How does a small protein hold a surface where greasy side chains sit among serines, threonines and charged groups? It must cover the nonpolar parts while giving partners to the polar groups it buries. Our target is a pyrrolo-quinoline quinone repeat domain-containing protein from Sandaracinus amylolyticus, and our binder is a 90-residue minibinder. Every structure and outcome here is computed, and no affinity is measured.

The target: MHRENADERSILVVAGNAEICGYERATGRLLWKHELTTKILGMTAKLGGAVDLEIRAGRVYVTSRQAILCLDYRTGTKIGEVKLASSSLRPTLLVDGDHLYVASSTTIECFTMNGERVWGVQRDGMFGSDGFALGFPGNIRQGDERGDG

The starting design: MKLKLKLAAIIPLADGDPAMLWMFYDSEKKTVYVARPEDVDEDGEEWDIDEDAIMLRLNLESPEDRNRAIMILQVAYGDDWEEALEELVS

Here is the predicted structure of the unmutated complex.
């Protein structure tokens, strides 16, 4: 018998309001919650705003301003974090093959799935820009535009 | 030193009421100074900021310091952070 592992798709991940939550697909029961925070002068600040989300091979990758966070899909616990070279309200994240690609304000970067930086490219004139699109044939991520009231 | 207050950064906290940080800018040094409101003294239209009141000193010509300043503005101002940065350095 061959089917995709149902366990790999049993949790709906929802990100927003400085939280990432996992809900049981079949029932809507909350299974886990991860708060998005950062330290500012020793204070634990909430990281509100939009995030970009990718789920691959039992890992949840979330962009948050200056970082990519990696959470365990089953438990929501933080596995790791990678710092980006530039800041953006919503970096656009694409997972393809065994790599992470991220576009942020002034940089495009490539990381391994374990967070090792493979390469980076500096870009001009992109401070505060969002709405990047990243893609390979058959795998395209469209970033949302900021600004609707 | 004496600088004008440029911005109040209200920081939402996970475990309490929001914190307020004040941000000042010295255009000659291209440096942002962060202090608590209660730690600086008003002097006319500027504030006296003693060395021991400075919580952060961020040289915007340093990429690391600039990214740190941007993070604070993003947390405090959200989508308006770029406009806030323009006001801070104006």
């Amino acid at each position: 018998m061959h089917r995709e592992n149902a366990d790999e798709r049993s949790i709906l991940v929802v990100a927003g309001n400085a939280e990432i939550c996992g809900y049981e697909r079949a029932t809507g029961r909350l299974l886990w919650k991860h708060e998005l925070t950062t330290k500012i002068l020793g204070m634990t600040a909430k990281l509100g705003g939009a995030v970009d989300l990718e789920i691959r091979a039992g890992r949840v990758y979330v962009t948050s301003r200056q970082a990519i966070l990696c959470l365990d899909y089953r438990t929501g616990t933080k596995i790791g974090e990678v710092k980006l070279a530039s800041s953006s309200l919503r970096p656009t994240l694409l997972v393809d093959g065994d790599h992470l690609y991220v576009a942020s304000s002034t940089t495009i970067e490539c990381f391994t799935m374990n967070g090792e930086r493979v390469w980076g490219v500096q870009r001009d004139g992109m401070f505060g820009s969002d709405g990047f699109a990243l893609g390979f044939p058959g795998n395209i991520r469209q970033g949302d535009e900021r600004g609707d009231g | 030193m004496k600088l004008k207050l440029k911005l109040a950064a209200i920081i939402p906290l996970a475990d309490g009421d929001p914190a307020m940080l004040w941000m000042f800018y010295d255009s000659e040094k291209k440096t942002v100074y962060v202090a608590r409101p209660e730690d600086v003294d008003e002097d006319g239209e500027e504030w006296d900021i003693d060395e021991d009141a400075i919580m952060l000193r961020l040289n915007l010509e340093s990429p690391e310091d600039r990214n740190r300043a941007i993070m604070i503005l993003q947390v405090a101002y959200g989508d308006d952070w770029e406009e806030a940065l323009e006001e801070l350095v104006s």

Each mutant is made from the running best and compared with it. At the outset, a binder loop pairs its backbone with the target's Thr44 and Lys46, binder strands cover Leu41 and Met43, and the binder's first helix lies against Ile40, Arg65 and Leu89.

Binder Asn67, in that helix, hydrogen-bonds to the backbone of the target's Ala85. Is Asn67 to Tyr enhancing, neutral or detrimental?

Prediction: Neutral, so the starting design stays. Tyrosine gives up the hydrogen bond and rests against the target's Ser87 and Phe127. The ring's packing may repay what is lost.

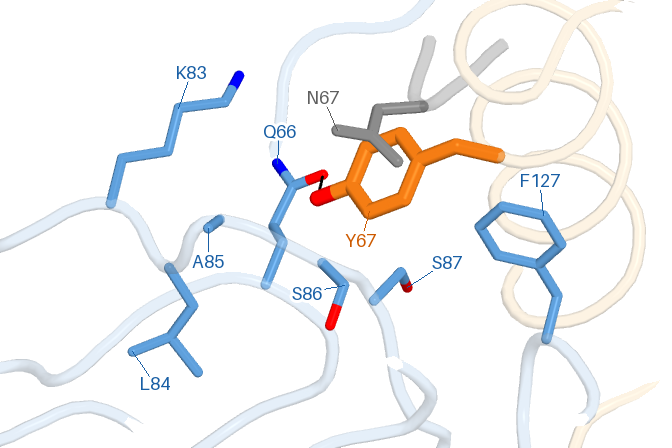
Asn67 to Tyr near the target's Ala85, Ser87 and Phe127, with the old side chain gray, the new one orange and target residues blue. Only one of the repeated predictions is pictured each time, with dashes for its possible hydrogen bonds; the description keeps to bonds found in a majority of the models.

Next door, binder Arg68 has no lasting contact with the target. After Arg68 to Asn, how well does the design bind?

Prediction: Probably far better, and this mutant becomes the running best. Asn68 only grazes the target's Gln66, but binder Met71 trades Gln66 for Ile40, and binder Gln74 gains Ser88. Removing a long, positive side chain may let the helix settle more favorably.

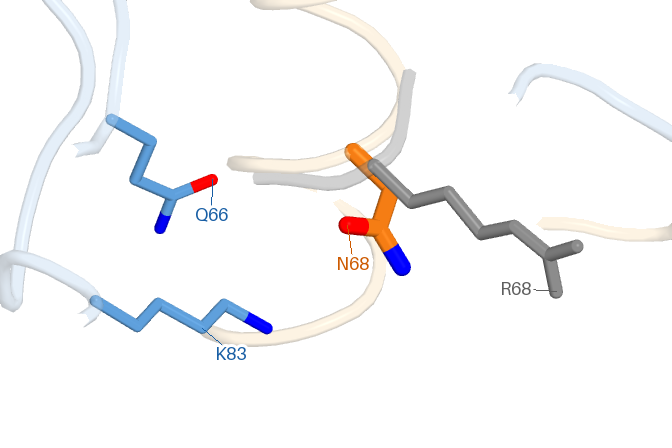
Arg68 to Asn, with the target's Gln66 and Lys83.

Binder Met71 now lies against the target's Ile40. Is Met71 to Ala harmful or helpful to the complex?

Prediction: Very harmful. The mutant cannot be placed on the target with confidence. Alanine is presumably too short to reach Ile40, leaving a gap beneath the helix.

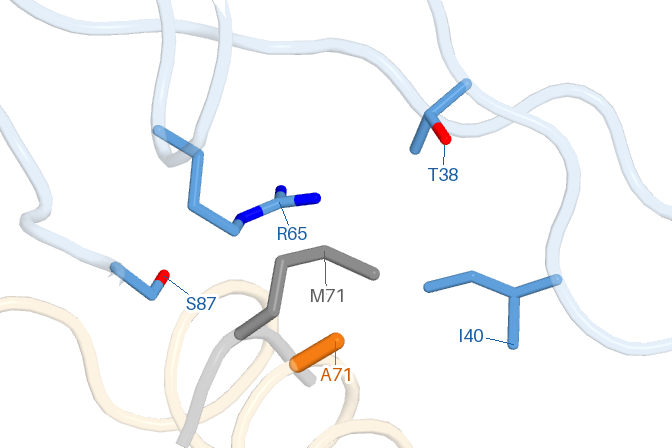
Met71 to Ala, with the target's Thr38, Ile40, Arg65 and Ser87.

Binder Ala19, in a strand, touches the target's Met43. Does Ala19 to Gly make the binder stick better?

Prediction: No, binding is much worse, and no reliable arrangement of the complex emerges. Glycine removes the methyl group and loosens the backbone, so both the contact and the strand may suffer.

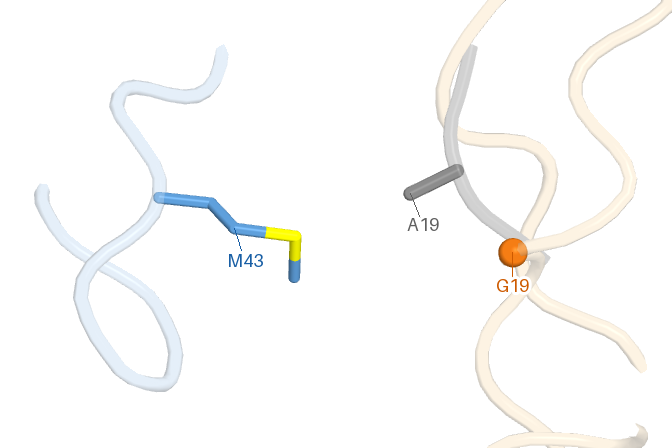
Ala19 to Gly, overlaid on the earlier pose, beside the target's Met43.

In the second helix, binder Glu82 rests on the target's Gly128. Where does Glu82 to Lys stand relative to the running best?

Prediction: Far behind. Lysine hardly meets Gly128. Binder Asp79 gains a salt bridge to the target's Arg90, but binder Asn67 loses its bond to Ala85. The charge reversal may shift how the binder sits.

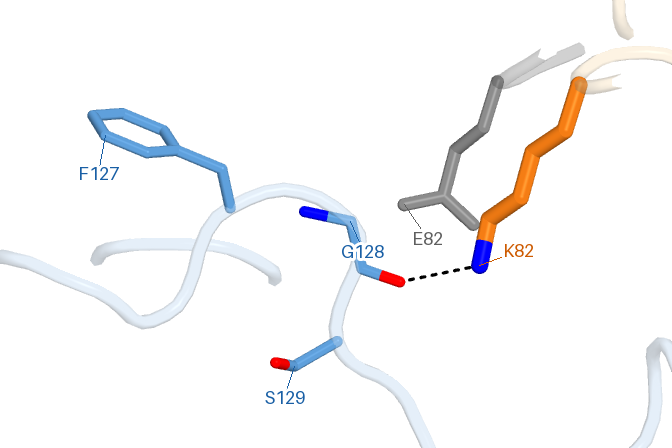
Glu82 to Lys, with the target's Phe127, Gly128 and Ser129.

Return to binder Asn67, still bonded to the backbone of the target's Ala85. Claim: Asn67 to Met leaves binding about the same. True or false?

Prediction: False; it binds much worse. Methionine reaches the target's Phe127, but the bond to Ala85 goes, as does the one from binder Gln74 to Ser87. Why was tyrosine tolerated? Its ring may compensate better, though it was tried before Asn68 was present, so the comparison is imperfect.

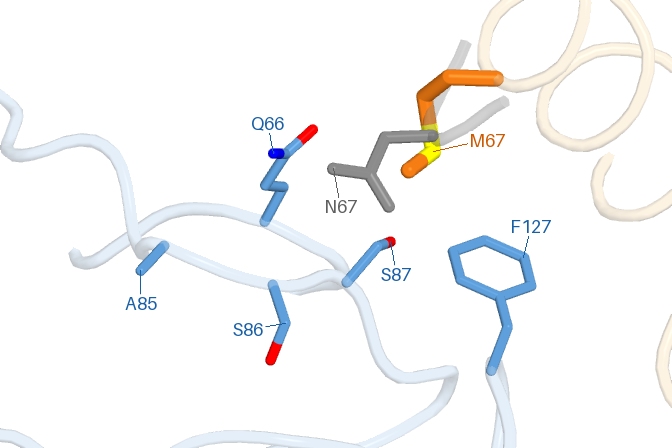
Asn67 to Met, with the target's Ala85, Ser86, Ser87 and Phe127.

Consider again binder Glu82, against the target's Gly128. How would you classify Glu82 to Arg: enhancing, neutral or detrimental?

Prediction: Strongly detrimental. Arginine merely brushes the target's tail, Gly147 to Gly149. Binder Asn67 exchanges its bond to Ala85 for one to Arg65, and binder Ile11 and Ala14 lose packing. As with lysine, replacing the acid seems to disturb distant contacts.

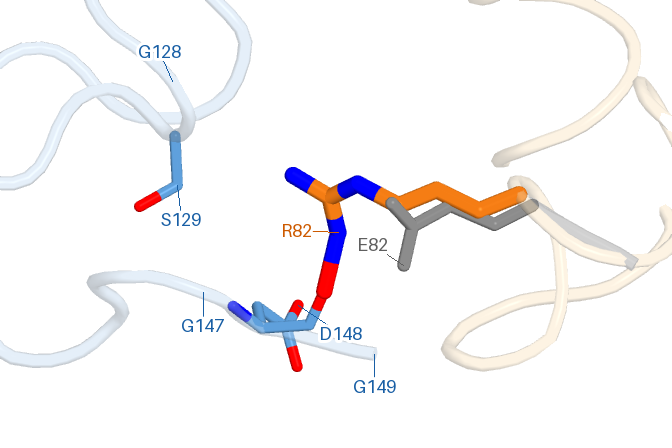
Glu82 to Arg, with the old binder overlaid on the new pose, and the target's Gly128, Ser129 and Gly147 to Gly149.

Binder Gln74 hydrogen-bonds to the target's Ser87 and nestles against Arg65, Ser88 and Leu89. What happens to binding after Gln74 to Trp?

Prediction: It probably becomes much weaker. Tryptophan keeps Arg65 and Leu89 but loses the serines, and binder Met71 leaves Ile40. A rigid, bulky ring seems a poor substitute for a slender amide here.

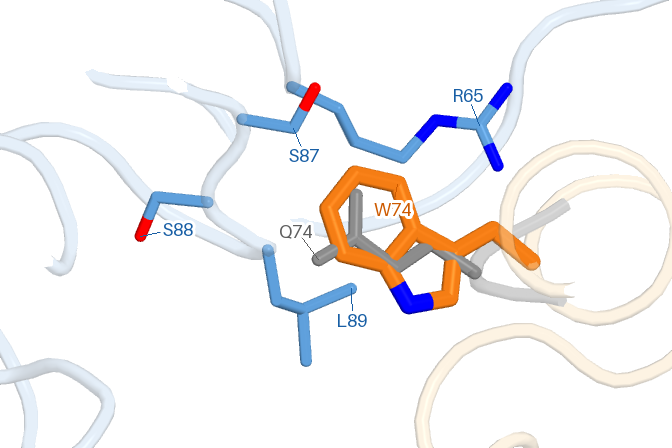
Gln74 to Trp, with the target's Arg65, Ser87, Ser88 and Leu89.

Binder Glu64, in the first helix, makes no consistent contact with the target. Does Glu64 to Tyr harm or help?

Prediction: It harms. Tyrosine finds no partner either, yet binder Asn67 and Gln74 lose their bonds to the target's Ala85 and Ser87. Nothing at position 64 itself explains this.

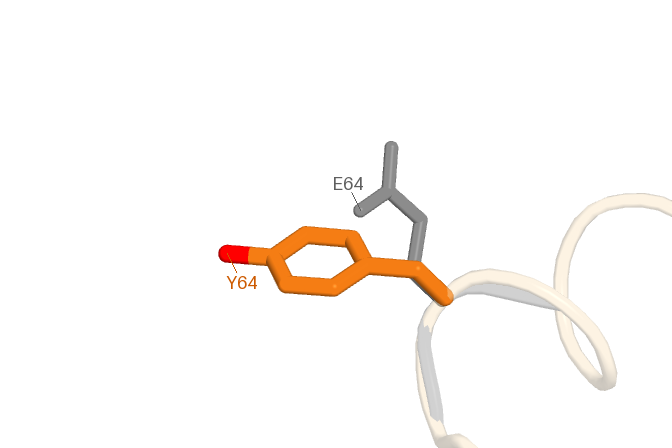
Glu64 to Tyr, with the old binder overlaid on the new pose and no target residue near enough to draw.

Suppose binder Glu82, beside the target's Gly128, takes a mostly uncharged side chain. In your view, does Glu82 to His improve binding?

Prediction: No, binding is worse, though less so than with lysine or arginine. Histidine has no stable target contact, and the bonds to the target's Ala85 and Ser87 disappear. Losing the acid may be costly and adding positive charge costlier, although no salt bridge from Glu82 is seen.

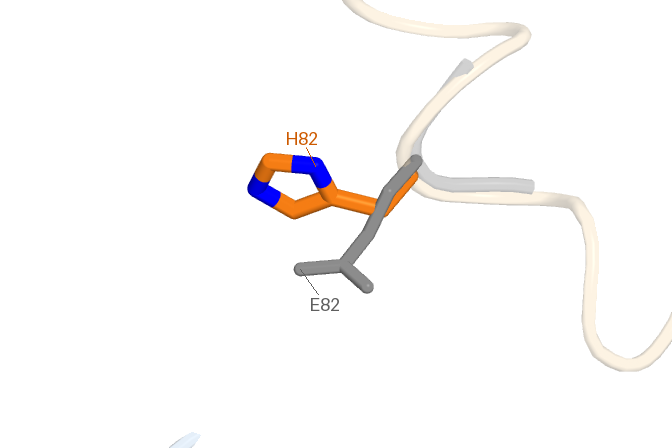
Glu82 to His, with the old binder overlaid on the new pose and no target residue within drawing range.

Binder Pro12, in the loop, forms a backbone hydrogen bond with the target's Lys46. Where would you place Pro12 to Ser against the running best?

Prediction: A long way behind. Serine keeps that bond and packs against Lys46, but binder Ala14 loses its packing on Thr44 and binder Asn67 its bond to Ala85. Proline's ring may be what holds the loop in shape.

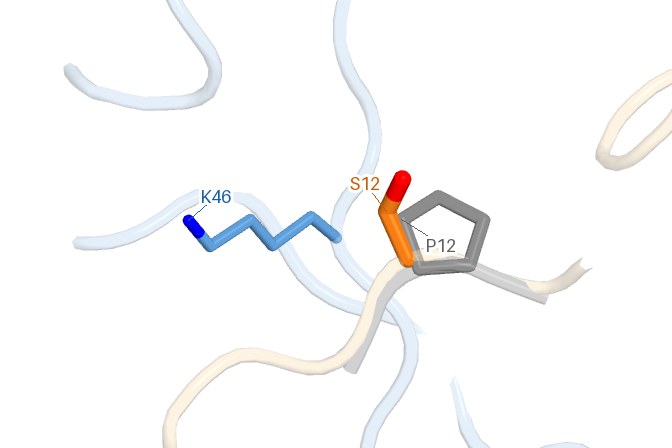
Pro12 to Ser, beside the target's Lys46.

Binder Asp79, in the loop between the helices, only skims the target's Leu89 and Arg146. Claim: Asp79 to Glu binds about as well as the running best. True or false?

Prediction: False; it binds better and becomes the running best, carrying Asn68 with it. Glutamate still just grazes Leu89, while binder Met71 gains contact with the target's Ser87. The benefit may be an indirect adjustment of the helix.

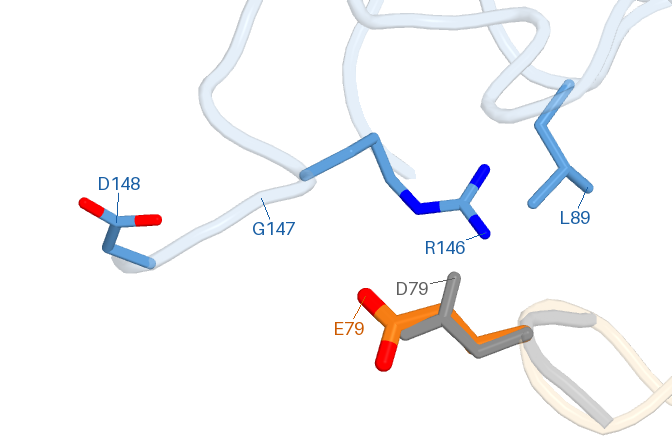
Asp79 to Glu, with the target's Leu89, Arg146, Gly147 and Asp148.

Binder Gln74 now hydrogen-bonds to the target's Arg65 and Ser87, and packs along Ser87 to Leu89. Is Gln74 to Arg enhancing, neutral or detrimental?

Prediction: Severely detrimental, with no trustworthy pose. Arginine is longer and would put positive charge near the target's Arg65 and Arg90, so crowding and repulsion are both plausible.

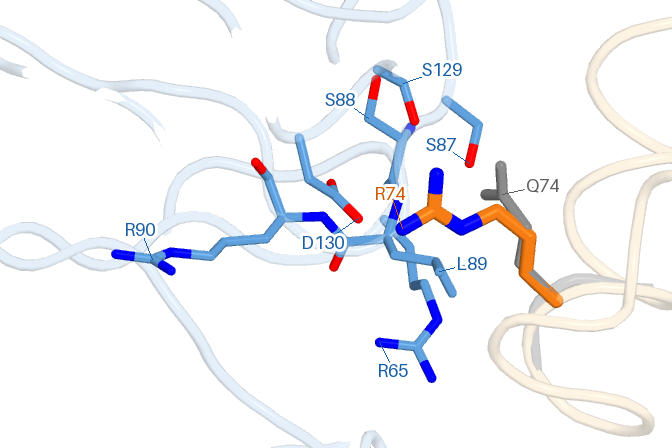
Gln74 to Arg, overlaid on the earlier pose, with the target's Arg65, Ser87 to Arg90, Ser129 and Asp130.

Binder Glu79 makes only glancing contact with the target's Leu89. After Glu79 to Lys, how well does the design bind?

Prediction: Probably about as well, so Glu79 stays. Lysine lightly touches the target's Leu89 and Asp148. Since opposite charges perform alike, glutamate's advantage over aspartate may lie in length or backbone preference.

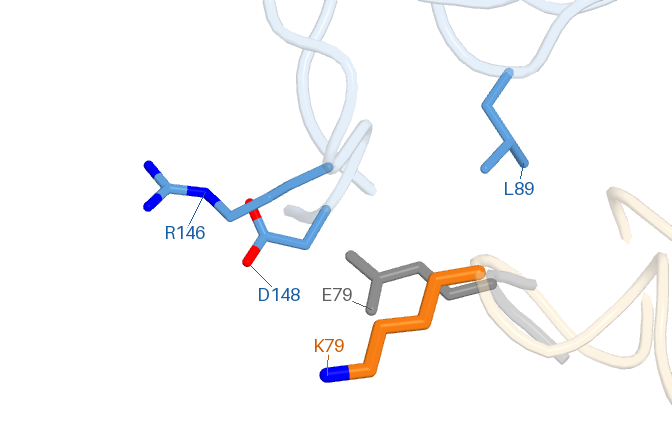
Glu79 to Lys, with the target's Leu89, Arg146 and Asp148.

Take binder Gln74 again, bonded to the target's Arg65 and Ser87 and packed along Ser87 to Leu89. Is Gln74 to Asn, the same amide on a shorter stalk, harmful or helpful?

Prediction: Very harmful. Asparagine still bonds to Arg65 and Ser87, but loses the packing and the bond to Ser87's backbone, while binder Met71 leaves Ile40 and Ser87. Reach apparently matters as well as chemistry.

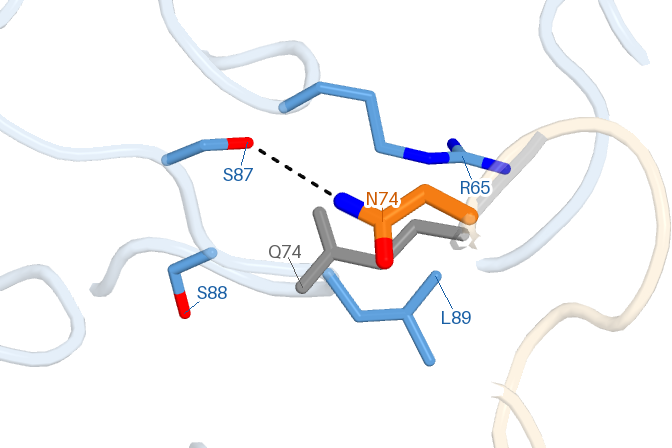
Gln74 to Asn, with the target's Arg65, Ser87, Ser88 and Leu89.

Binder Pro12 both packs against the target's Lys46 and bonds to its backbone. Would you expect Pro12 to Val to make the binder stick better?

Prediction: No, it binds far worse. Valine keeps the bond but loses the packing, and binder Gln74 loses its backbone bond to the target's Arg65. Neither polar serine nor nonpolar valine substitutes, which points to proline's backbone constraint.

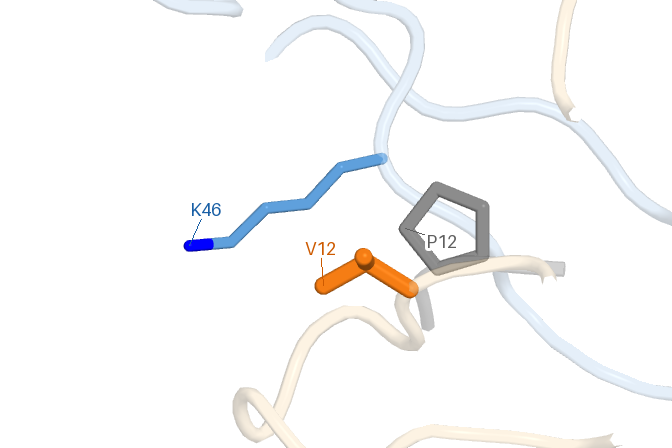
Pro12 to Val, beside the target's Lys46.

The best design overall carries Arg68 to Asn and Asp79 to Glu. It has a confidently modelled interface and is predicted to bind far better than the start.

Its sequence: MKLKLKLAAIIPLADGDPAMLWMFYDSEKKTVYVARPEDVDEDGEEWDIDEDAIMLRLNLESPEDRNNAIMILQVAYGEDWEEALEELVS

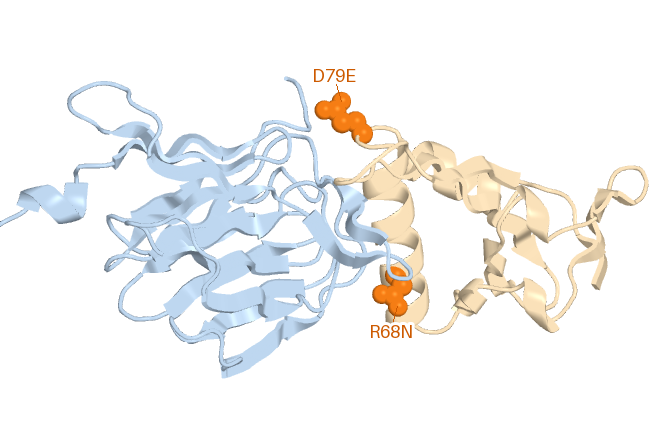
The final complex, with the target pale blue, the binder pale orange and the mutated side chains, Asn68 and Glu79, as orange spheres.

So what does this target want? The predictions favor a binder loop that pairs with the backbone of the target's Thr44 and Lys46, with proline at binder position 12. They favor nonpolar cover for the target's Ile40 and Met43, with binder Met71 and Ala19 kept at full size. Binder Leu13, Leu21, Met55, Leu56, Ile72, Val75 and Trp81 add nonpolar contacts around Ile40, Leu41, Met43 and Leu89, though these positions are untested.

Along the target's Ala85 to Leu89 loop, the predictions favor well-placed amides: glutamine at binder position 74, where shorter, bulkier and positive replacements all fare badly, and asparagine at 67 rather than methionine. At the binder's margins they favor asparagine over arginine at 68, a long side chain of either charge at 79, and glutamate at 64 and 82. Avoid positive charge at 82, and avoid assuming that a residue with little target contact is free to change.